# Editing a minibinder against an archaeal 5-formyltetrahydrofolate cyclo-ligase

The starting design is an 83-residue minibinder that lays its second helix across the target, an archaeal 5-formyltetrahydrofolate cyclo-ligase, with loops making contact alongside. All structures and binding effects here are model predictions, not experimental findings.

Target sequence: MKKNLRKKHLQKRSEVPIPTVLKKSEVIGEKLLQLKEISESSKIMIYSSLESEVDTAVIIRSFLKSKKEVYLPRTEIKTRTMEAVRIKKFPGEVETASFGILEPKKELPACESIREIDLVIVPGVAFDERGNRLGYGFGFYDRFLAEIRAPKIGLSFESHILDTIPTESHDIKVDKIVTELRVIDCSNFS

Starting design: MSNVEKMMKNILKLFDSGDVKKLPVVLRNGKTIEKDLDKLNDEQLRYFSYLYKLAFRLKQDPKYIKEFREIVELFIEEIEKSQ

The two are predicted to dock like this:
């Protein structure tokens, strides 16, 4: 059920022209940067985007310019673990890793105090308005987010906001979702 | 090999090598400059992000080669504005 839904939406995403991805991503970034959660945060975890995701390169640079501590994920597929790694330069402190993802360079130390992260920007294949998230199926974010109390903001294109996402008891919801059309406060739908 | 084709190869090599810190940029006059990718302005960074996404798709489907060439040309032009 989740596997087929993932496959369908990943295929649909890969068909979107890259200029469209980037134009919508610019609007999403503008909406995100205006949120109170952003202005109140100092230690932000954000992802480096895949080709069909909401683009995060300019957003990452904006956080660095505003003197926030920026953390990117570094993953180990073999152990299915994810760590948060602070970067001070983008892209100069990242490198190409598995699946063509830009990750923090391996020599950079992992954050030992992830509970001090005060905002997490979360990717997903799809979301619903209640804050449920369809991930890529590896569970990296669900395990990572289970340790974090900070606000969680999903970035998504509007076409990937679904009516319902199948949930399991350990799934971690996001608090808000930003699309090119709106900001969804997921607490209004709990 | 044309200057644009040399630049296309430099970009693909950058993404394959894993180190995205510096890029040899082949300008339209054939001169090569070393660009510090941390110093890209916002418009240059948008083109860099576009090329990164195109390189990913090009690995899966050669139909993206024409678009990749076109965006490399625009990236070179954008770099030249800041020289």
């Amino acid at each position: 059920m989740k596997k087929n839904l993932r496959k369908k939406h990943l295929q649909k995403r890969s068909e979107v022209p890259i200029p469209t991805v980037l134009k919508k991503s610019e609007v999403i970034g503008e909406k995100l940067l205006q949120l109170k959660e952003i202005s109140e945060s100092s230690k932000i975890m954000i992802y480096s985007s895949l080709e069909s995701e909401v683009d995060t390169a300019v957003i990452i640079r904006s956080f660095l310019k505003s003197k926030k501590e920026v953390y990117l994920p570094r993953t180990e597929i073999k152990t299915r673990t994810m760590e948060a790694v602070r970067i001070k330069k983008f892209p100069g402190e990242v490198e190409t890793a598995s699946f063509g993802i830009l990750e923090p360079k391996k020599e950079l130390p992992a954050c030992e105090s992830i509970r001090e992260i005060d905002l997490v920007i979360v990717p997903g294949v799809a979301f619903d308005e209640r804050g449920n998230r369809l991930g890529y199926g590896f569970g990296f974010y669900d395990r990572f987010l289970a340790e974090i109390r900070a606000p969680k903001i999903g970035l998504s294109f509007e076409s990937h906001i679904l009516d319902t996402i199948p949930t399991e008891s350990h799934d971690i919801k996001v608090d808000k979702i930003v699309t090119e059309l709106r900001v969804i406060d997921c607490s209004n739908f709990s | 090999m044309s200057n644009v084709e040399k630049m296309m190869k430099n970009i693909l090599k950058l993404f394959d090598s894993g180190d995205v810190k510096k890029l040899p940029v082949v300008l339209r006059n054939g001169k090569t400059i070393e660009k510090d990718l941390d110093k890209l302005n916002d418009e240059q960074l948008r083109y860099f992000s576009y090329l990164y996404k195109l390189a990913f798709r090009l690995k899966q489907d050669p139909k993206y080669i024409k678009e990749f060439r076109e965006i490399v040309e625009l990236f070179i032009e954008e770099i030249e504005k800041s020289q």

Helix 2 runs from the target's R61 and K65, past acidic D55 and E51, to hydrophobic I18. The binder's loops reach the target's R61, P91 and T96. Edits always name binder residues, and each design is compared with the working design, the best so far.

## Design 1: L54→A

L54, in helix 2, rests against the target's I18. With alanine there, predicted binding holds steady, and the starting design stays. A54 only grazes I18, so this hydrophobic contact appears dispensable.

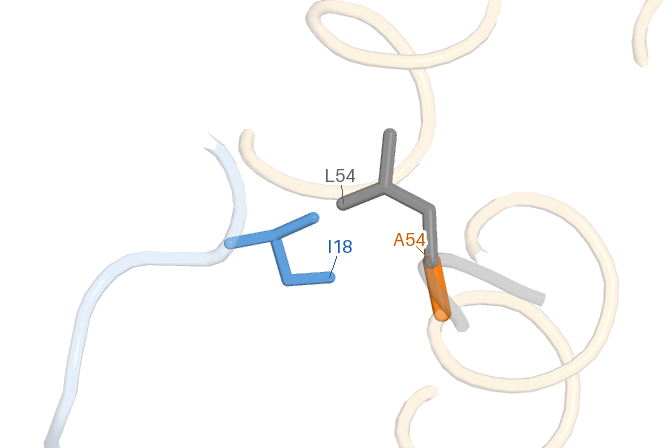
L54→A beside the target's I18, with the old side chain gray, the new one orange and target residues blue. In every panel, a dashed line is a polar contact in that particular model; the description keeps to bonds found in a majority of the models.

## Design 2: L40→R and K53→N

Loop residue L40 hydrogen-bonds through its backbone to the target's R61. K53, in helix 2, touches the target's I18, L22 and E51, hydrogen-bonds to S49 and the L50 backbone, and forms a salt bridge with D55.

Predicted binding goes down sharply, and the pair is dropped. R40 keeps the backbone bond, while the shorter, neutral N53 loses I18, L22 and D55. The binder's D42 also loses its salt bridge to the target's K65. Either edit could be responsible.

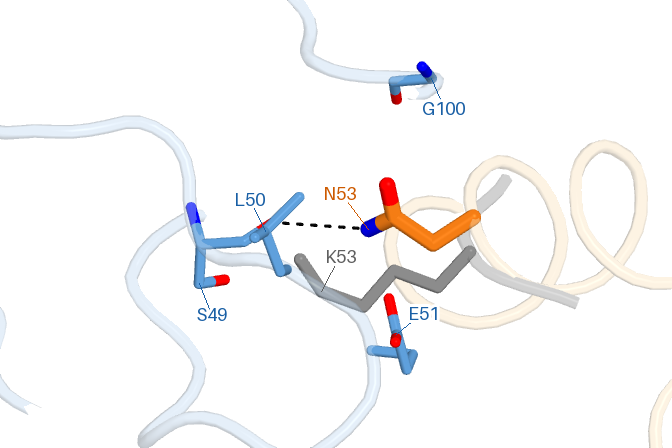
K53→N with the target's S49, L50, E51 and G100, the old binder overlaid on the new pose.

## Design 3: F56→K

F56, in helix 2, lies against the target's E51 and F99. No effect on affinity is expected from this edit, which is not kept. K56 instead hydrogen-bonds to the backbone of the target's G100, perhaps offsetting the lost aromatic packing.

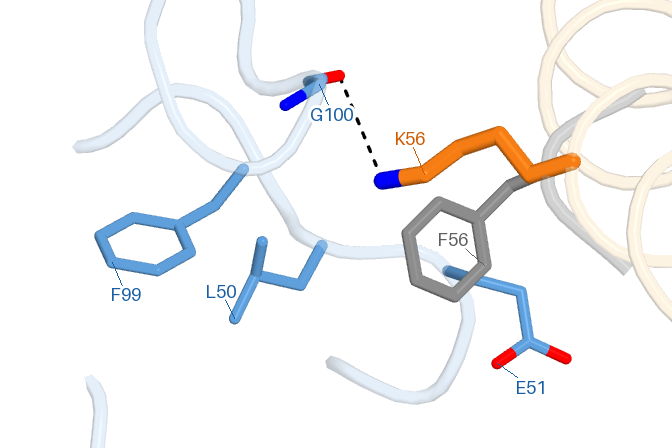
F56→K near the target's L50, E51, F99 and G100.

## Design 4: K21→L and E67→D

Loop residue K21 brushes the target's G92 and K105, and E67, in helix 3, brushes its P19. The pair is predicted to weaken binding and is discarded.

L21 still skims G92, and D67 meets the target's I18. The binder's G18 loses its backbone bond to the target's T96, and V20 leaves the target's L102. A disturbed loop may explain the decline, though neither edit is isolated.

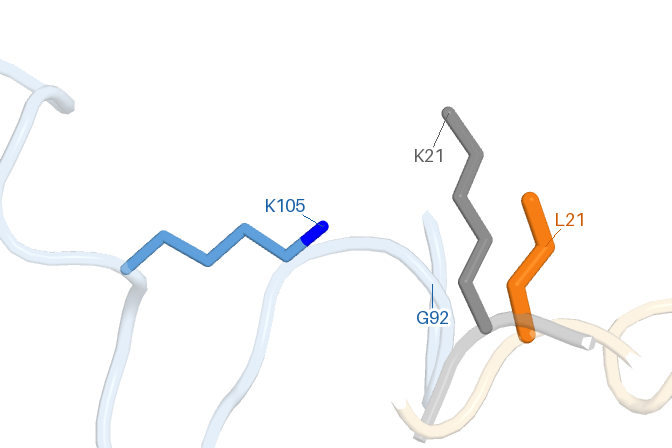
K21→L near the target's G92 and K105.

## Design 5: V20→Y and I71→V

Loop residue V20 sits against the target's P91, V94 and L102, while I71, in helix 3, has no lasting target contact. The edited binder is likely tighter in the model and becomes the working design.

Y20 keeps valine's contacts, reaches the target's E95 and hydrogen-bonds to T96, although the binder's G18 loses its own T96 bond. Tyrosine's broad ring and hydroxyl plausibly suit this mixed hydrophobic and polar patch. V71 stays off the target, but an indirect contribution cannot be excluded.

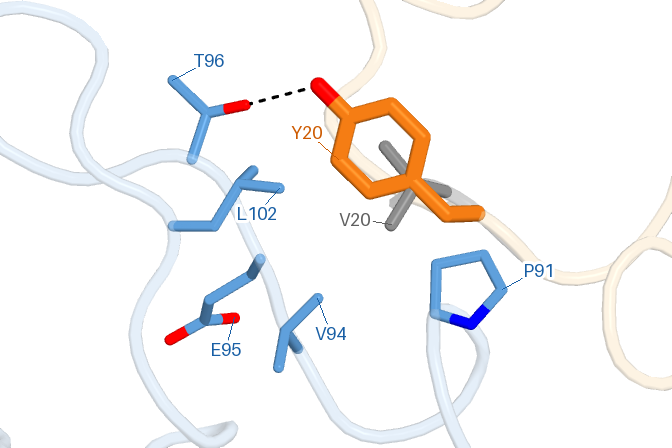
V20→Y with the target's P91, V94, E95, T96 and L102.

## Design 6: D19→E and R46→Y

Loop residue D19 forms a salt bridge with the target's K105. R46, in helix 2, forms one with the target's E26 and touches V58. Predicted binding deteriorates greatly, so the working design stands.

E19 preserves its bridge, whereas Y46 trades E26 and V58 for the target's L22. The binder's S49 also loses its hydrogen bond to the target's D55. Removing the positive charge opposite E26 is a plausible cause, but the edits are not separated.

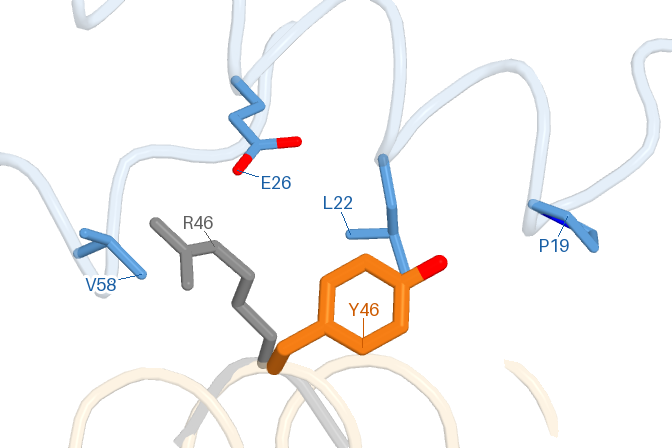
R46→Y near the target's P19, L22, E26 and V58.

## Design 7: L45→T

L45, in helix 2, nestles against the target's A57, V58 and R61. Predicted binding goes down with threonine, and leucine stays.

T45 keeps those neighbours and adds a hydrogen bond to R61, but the binder's Y20 loses the target's P91 and V94. A smaller, polar, β-branched residue probably fills this site less well and favors the helix less.

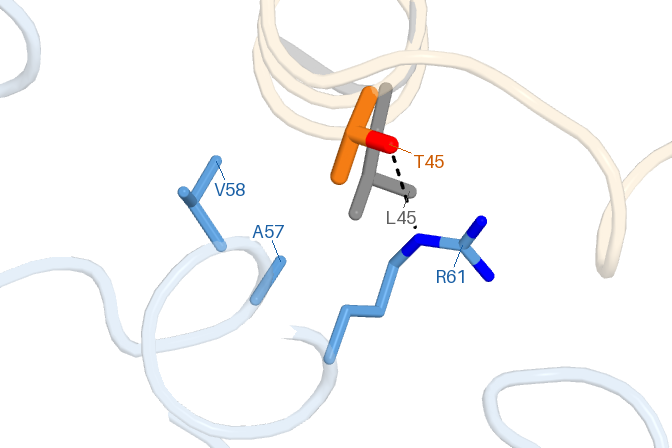
L45→T against the target's A57, V58 and R61.

## Design 8: D42→M and K53→Y

Both positions are in helix 2. D42 touches the target's V58 and pairs with K65, while K53 spans the target's I18, L22 and E51 and pairs with D55. No net effect on affinity is expected, and neither edit is kept.

M42 lies against the target's R61. Y53 retains lysine's packing and hydrogen-bonds to the target's S49 and D55. Both salt bridges are gone, so reach and hydrogen bonding may matter more than charge at position 53.

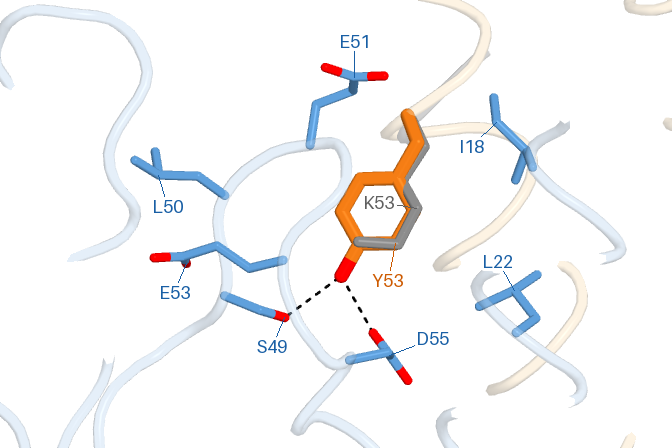
K53→Y among the target's I18, L22, S49, L50, E51, E53 and D55.

## Design 9: D38→Q

Loop residue D38 touches the target's K89 and hydrogen-bonds to R61 and the G92 backbone. The edit is predicted to weaken binding severely and is dropped.

Q38 retains these contacts and adds a bond to the target's F90 backbone, yet the binder's Y20 loses the target's P91 and V94. A short acidic side chain may position the loop better beside these basic target residues.

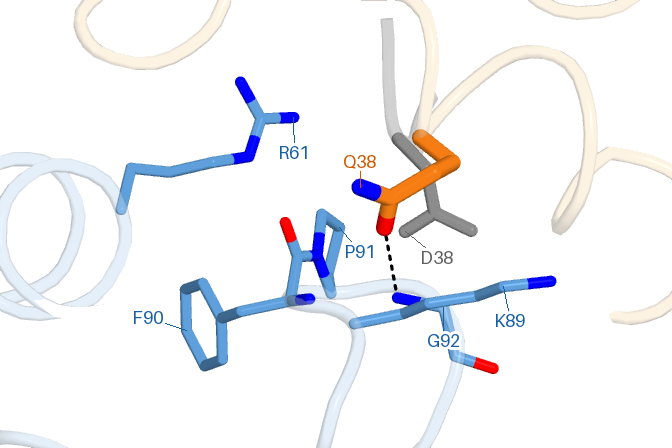
D38→Q with the target's R61, K89, F90, P91 and G92.

## Design 10: Y52→H

Y52, in helix 2, leans on the target's L102 and hydrogen-bonds to its G100 backbone. The histidine version is likely on par in the model, and tyrosine stays. H52 keeps L102 but loses the bond, suggesting that a ring against L102 is enough.

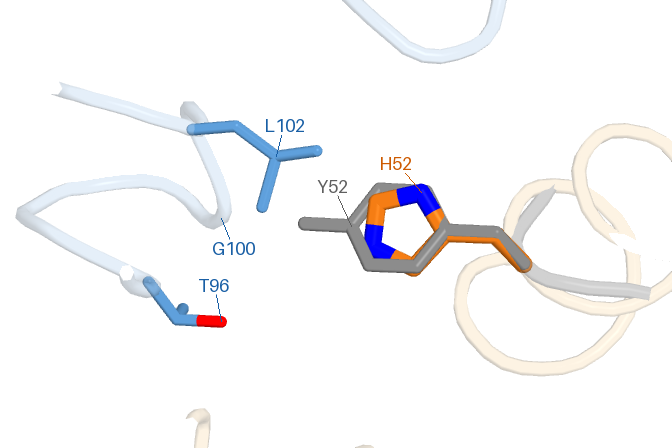
Y52→H near the target's T96, G100 and L102.

## Design 11: Y50→G

Y50, in helix 2, presses against the target's I18, P19 and L22. With glycine, predicted binding improves, and this becomes the working design.

G50 has only faint contact with I18 and L22. The binder's R46 now reaches L22, and Y52 gains a hydrogen bond to the target's T96. Glycine usually destabilizes helices, so one tentative reading is that removing a bulky ring lets this helix seat better.

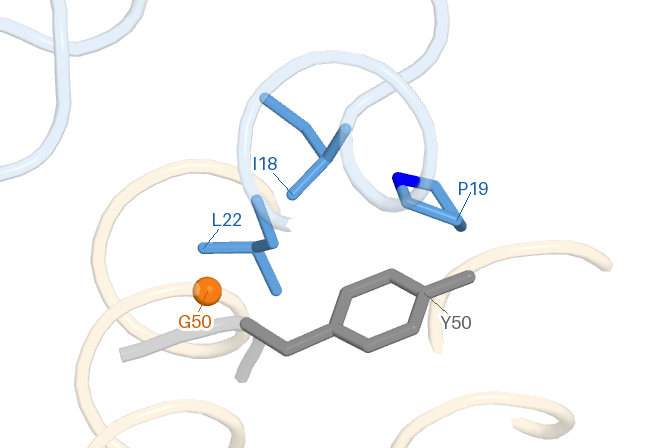
Y50→G opposite the target's I18, P19 and L22.

## Design 12: F15→Y and V72→A

F15, in helix 1, grazes the target's T96, and V72, in helix 3, makes no stable contact. Predicted binding stays put, and the pair is set aside.

Y15 only skims the target's T96 and G100, and A72 remains off the target. Helix 3 gains contacts with the target's P17 and P19, perhaps balanced by Y52 losing its T96 bond.

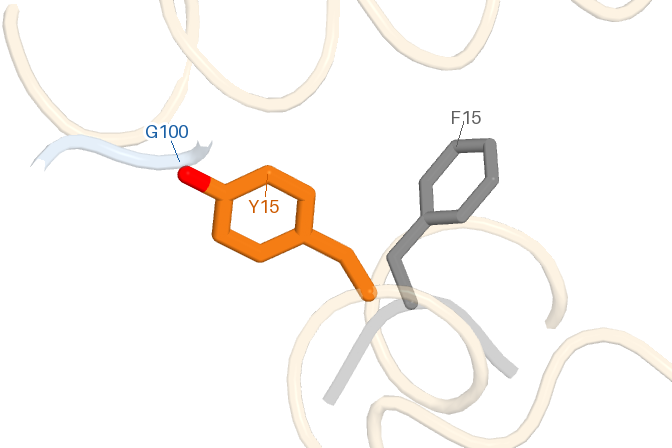
F15→Y near the target's G100.

## Design 13: K35→V and R57→M

K35, in strand 2, has no persistent target contact. R57, in helix 2, hydrogen-bonds to the target's S14 and V16 backbones, touches I18 and forms a salt bridge with E51.

No effect on affinity is expected, and the working design is unchanged. V35 stays off the target, while M57 loses the polar bonds but still lies along I18 and E51. Packing by a long side chain may suffice here.

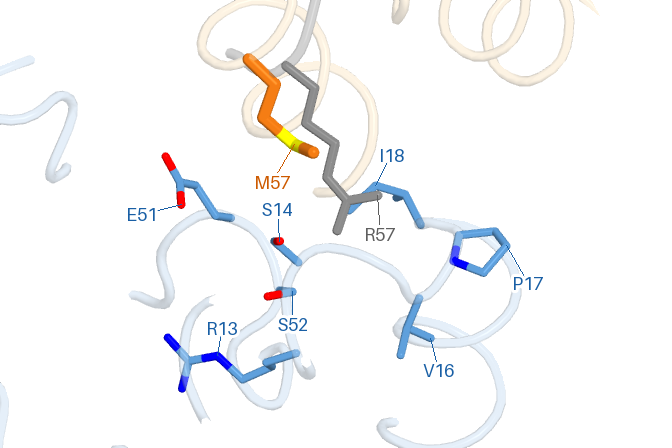
R57→M among the target's R13, S14, V16, P17, I18, E51 and S52.

## Design 14: R57→N

R57 again starts out linking the target's S14, V16, I18 and E51. Asparagine is predicted to weaken binding greatly and is not kept.

N57 scarcely reaches E51, and the binder's Y20 loses the target's P91, E95 and T96. Since methionine is tolerated alongside K35→V, lost length is a likelier cause than lost charge.

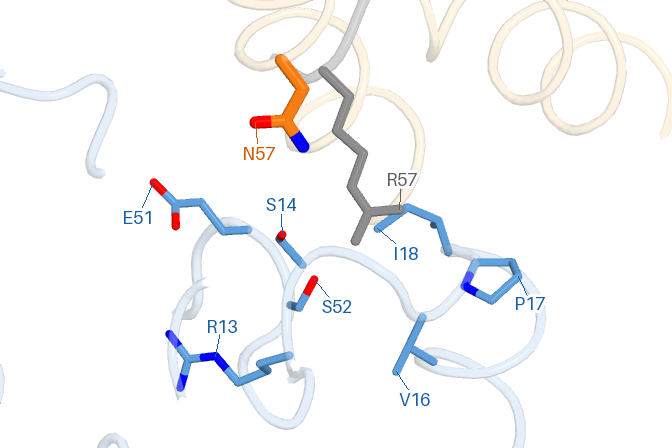
R57→N near the target's R13, S14, V16, P17, I18, E51 and S52.

## Design 15: L40→A

Loop residue L40 contacts the target's R61 through its backbone. The alanine version is likely far looser in the model, so leucine stays.

A40 keeps that bond, so local contacts do not explain the result. The binder's Y20 again loses the target's P91, E95 and T96. Leucine may brace the binder's own fold, which would also fit design 2, where arginine replaces it.

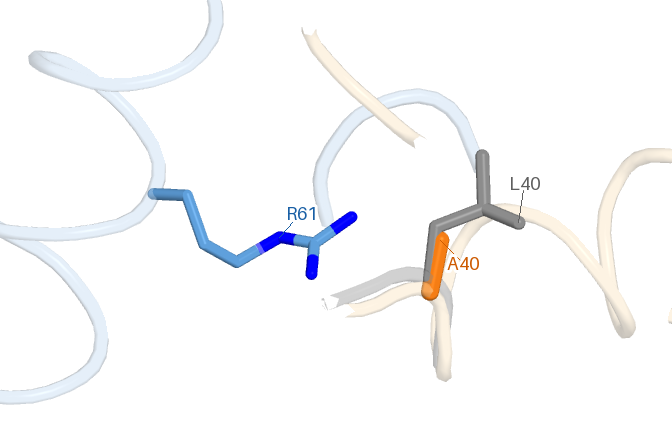
L40→A beside the target's R61.

## What the predictions favor

Design 11 is the best overall. It carries V20→Y, I71→V and Y50→G, has a confidently modelled interface, and is predicted to bind better than the start.

Final design: MSNVEKMMKNILKLFDSGDYKKLPVVLRNGKTIEKDLDKLNDEQLRYFSGLYKLAFRLKQDPKYIKEFREVVELFIEEIEKSQ

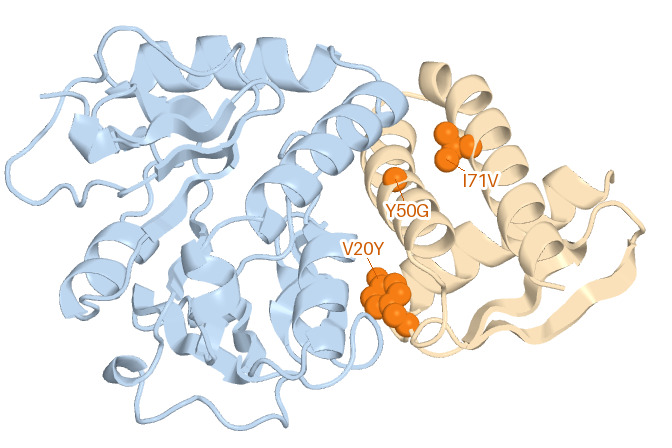
The final complex, with the target pale blue, the binder pale orange and side chains that differ from the start as orange spheres.

Along helix 2, the predictions favor leucine at 45 against the target's A57 and V58 and, less certainly, arginine at 46 opposite its E26. Position 53 appears to need a long hydrogen-bonding side chain reaching the target's D55, and 57 a long one spanning its I18 and E51. Glycine is preferred to tyrosine at 50, while 52, 54 and 56 tolerate the substitutions tried.

In the loops, the predictions favor keeping D38 and L40 near the target's R61. They also favor tyrosine at 20, introduced together with V71, against the target's P91, T96 and L102. Avoid shortening 40, 45 or 57, or replacing D38 with glutamine: each such edit lowers predicted binding and costs Y20 some of its contacts, even when the edited residue gains a hydrogen bond.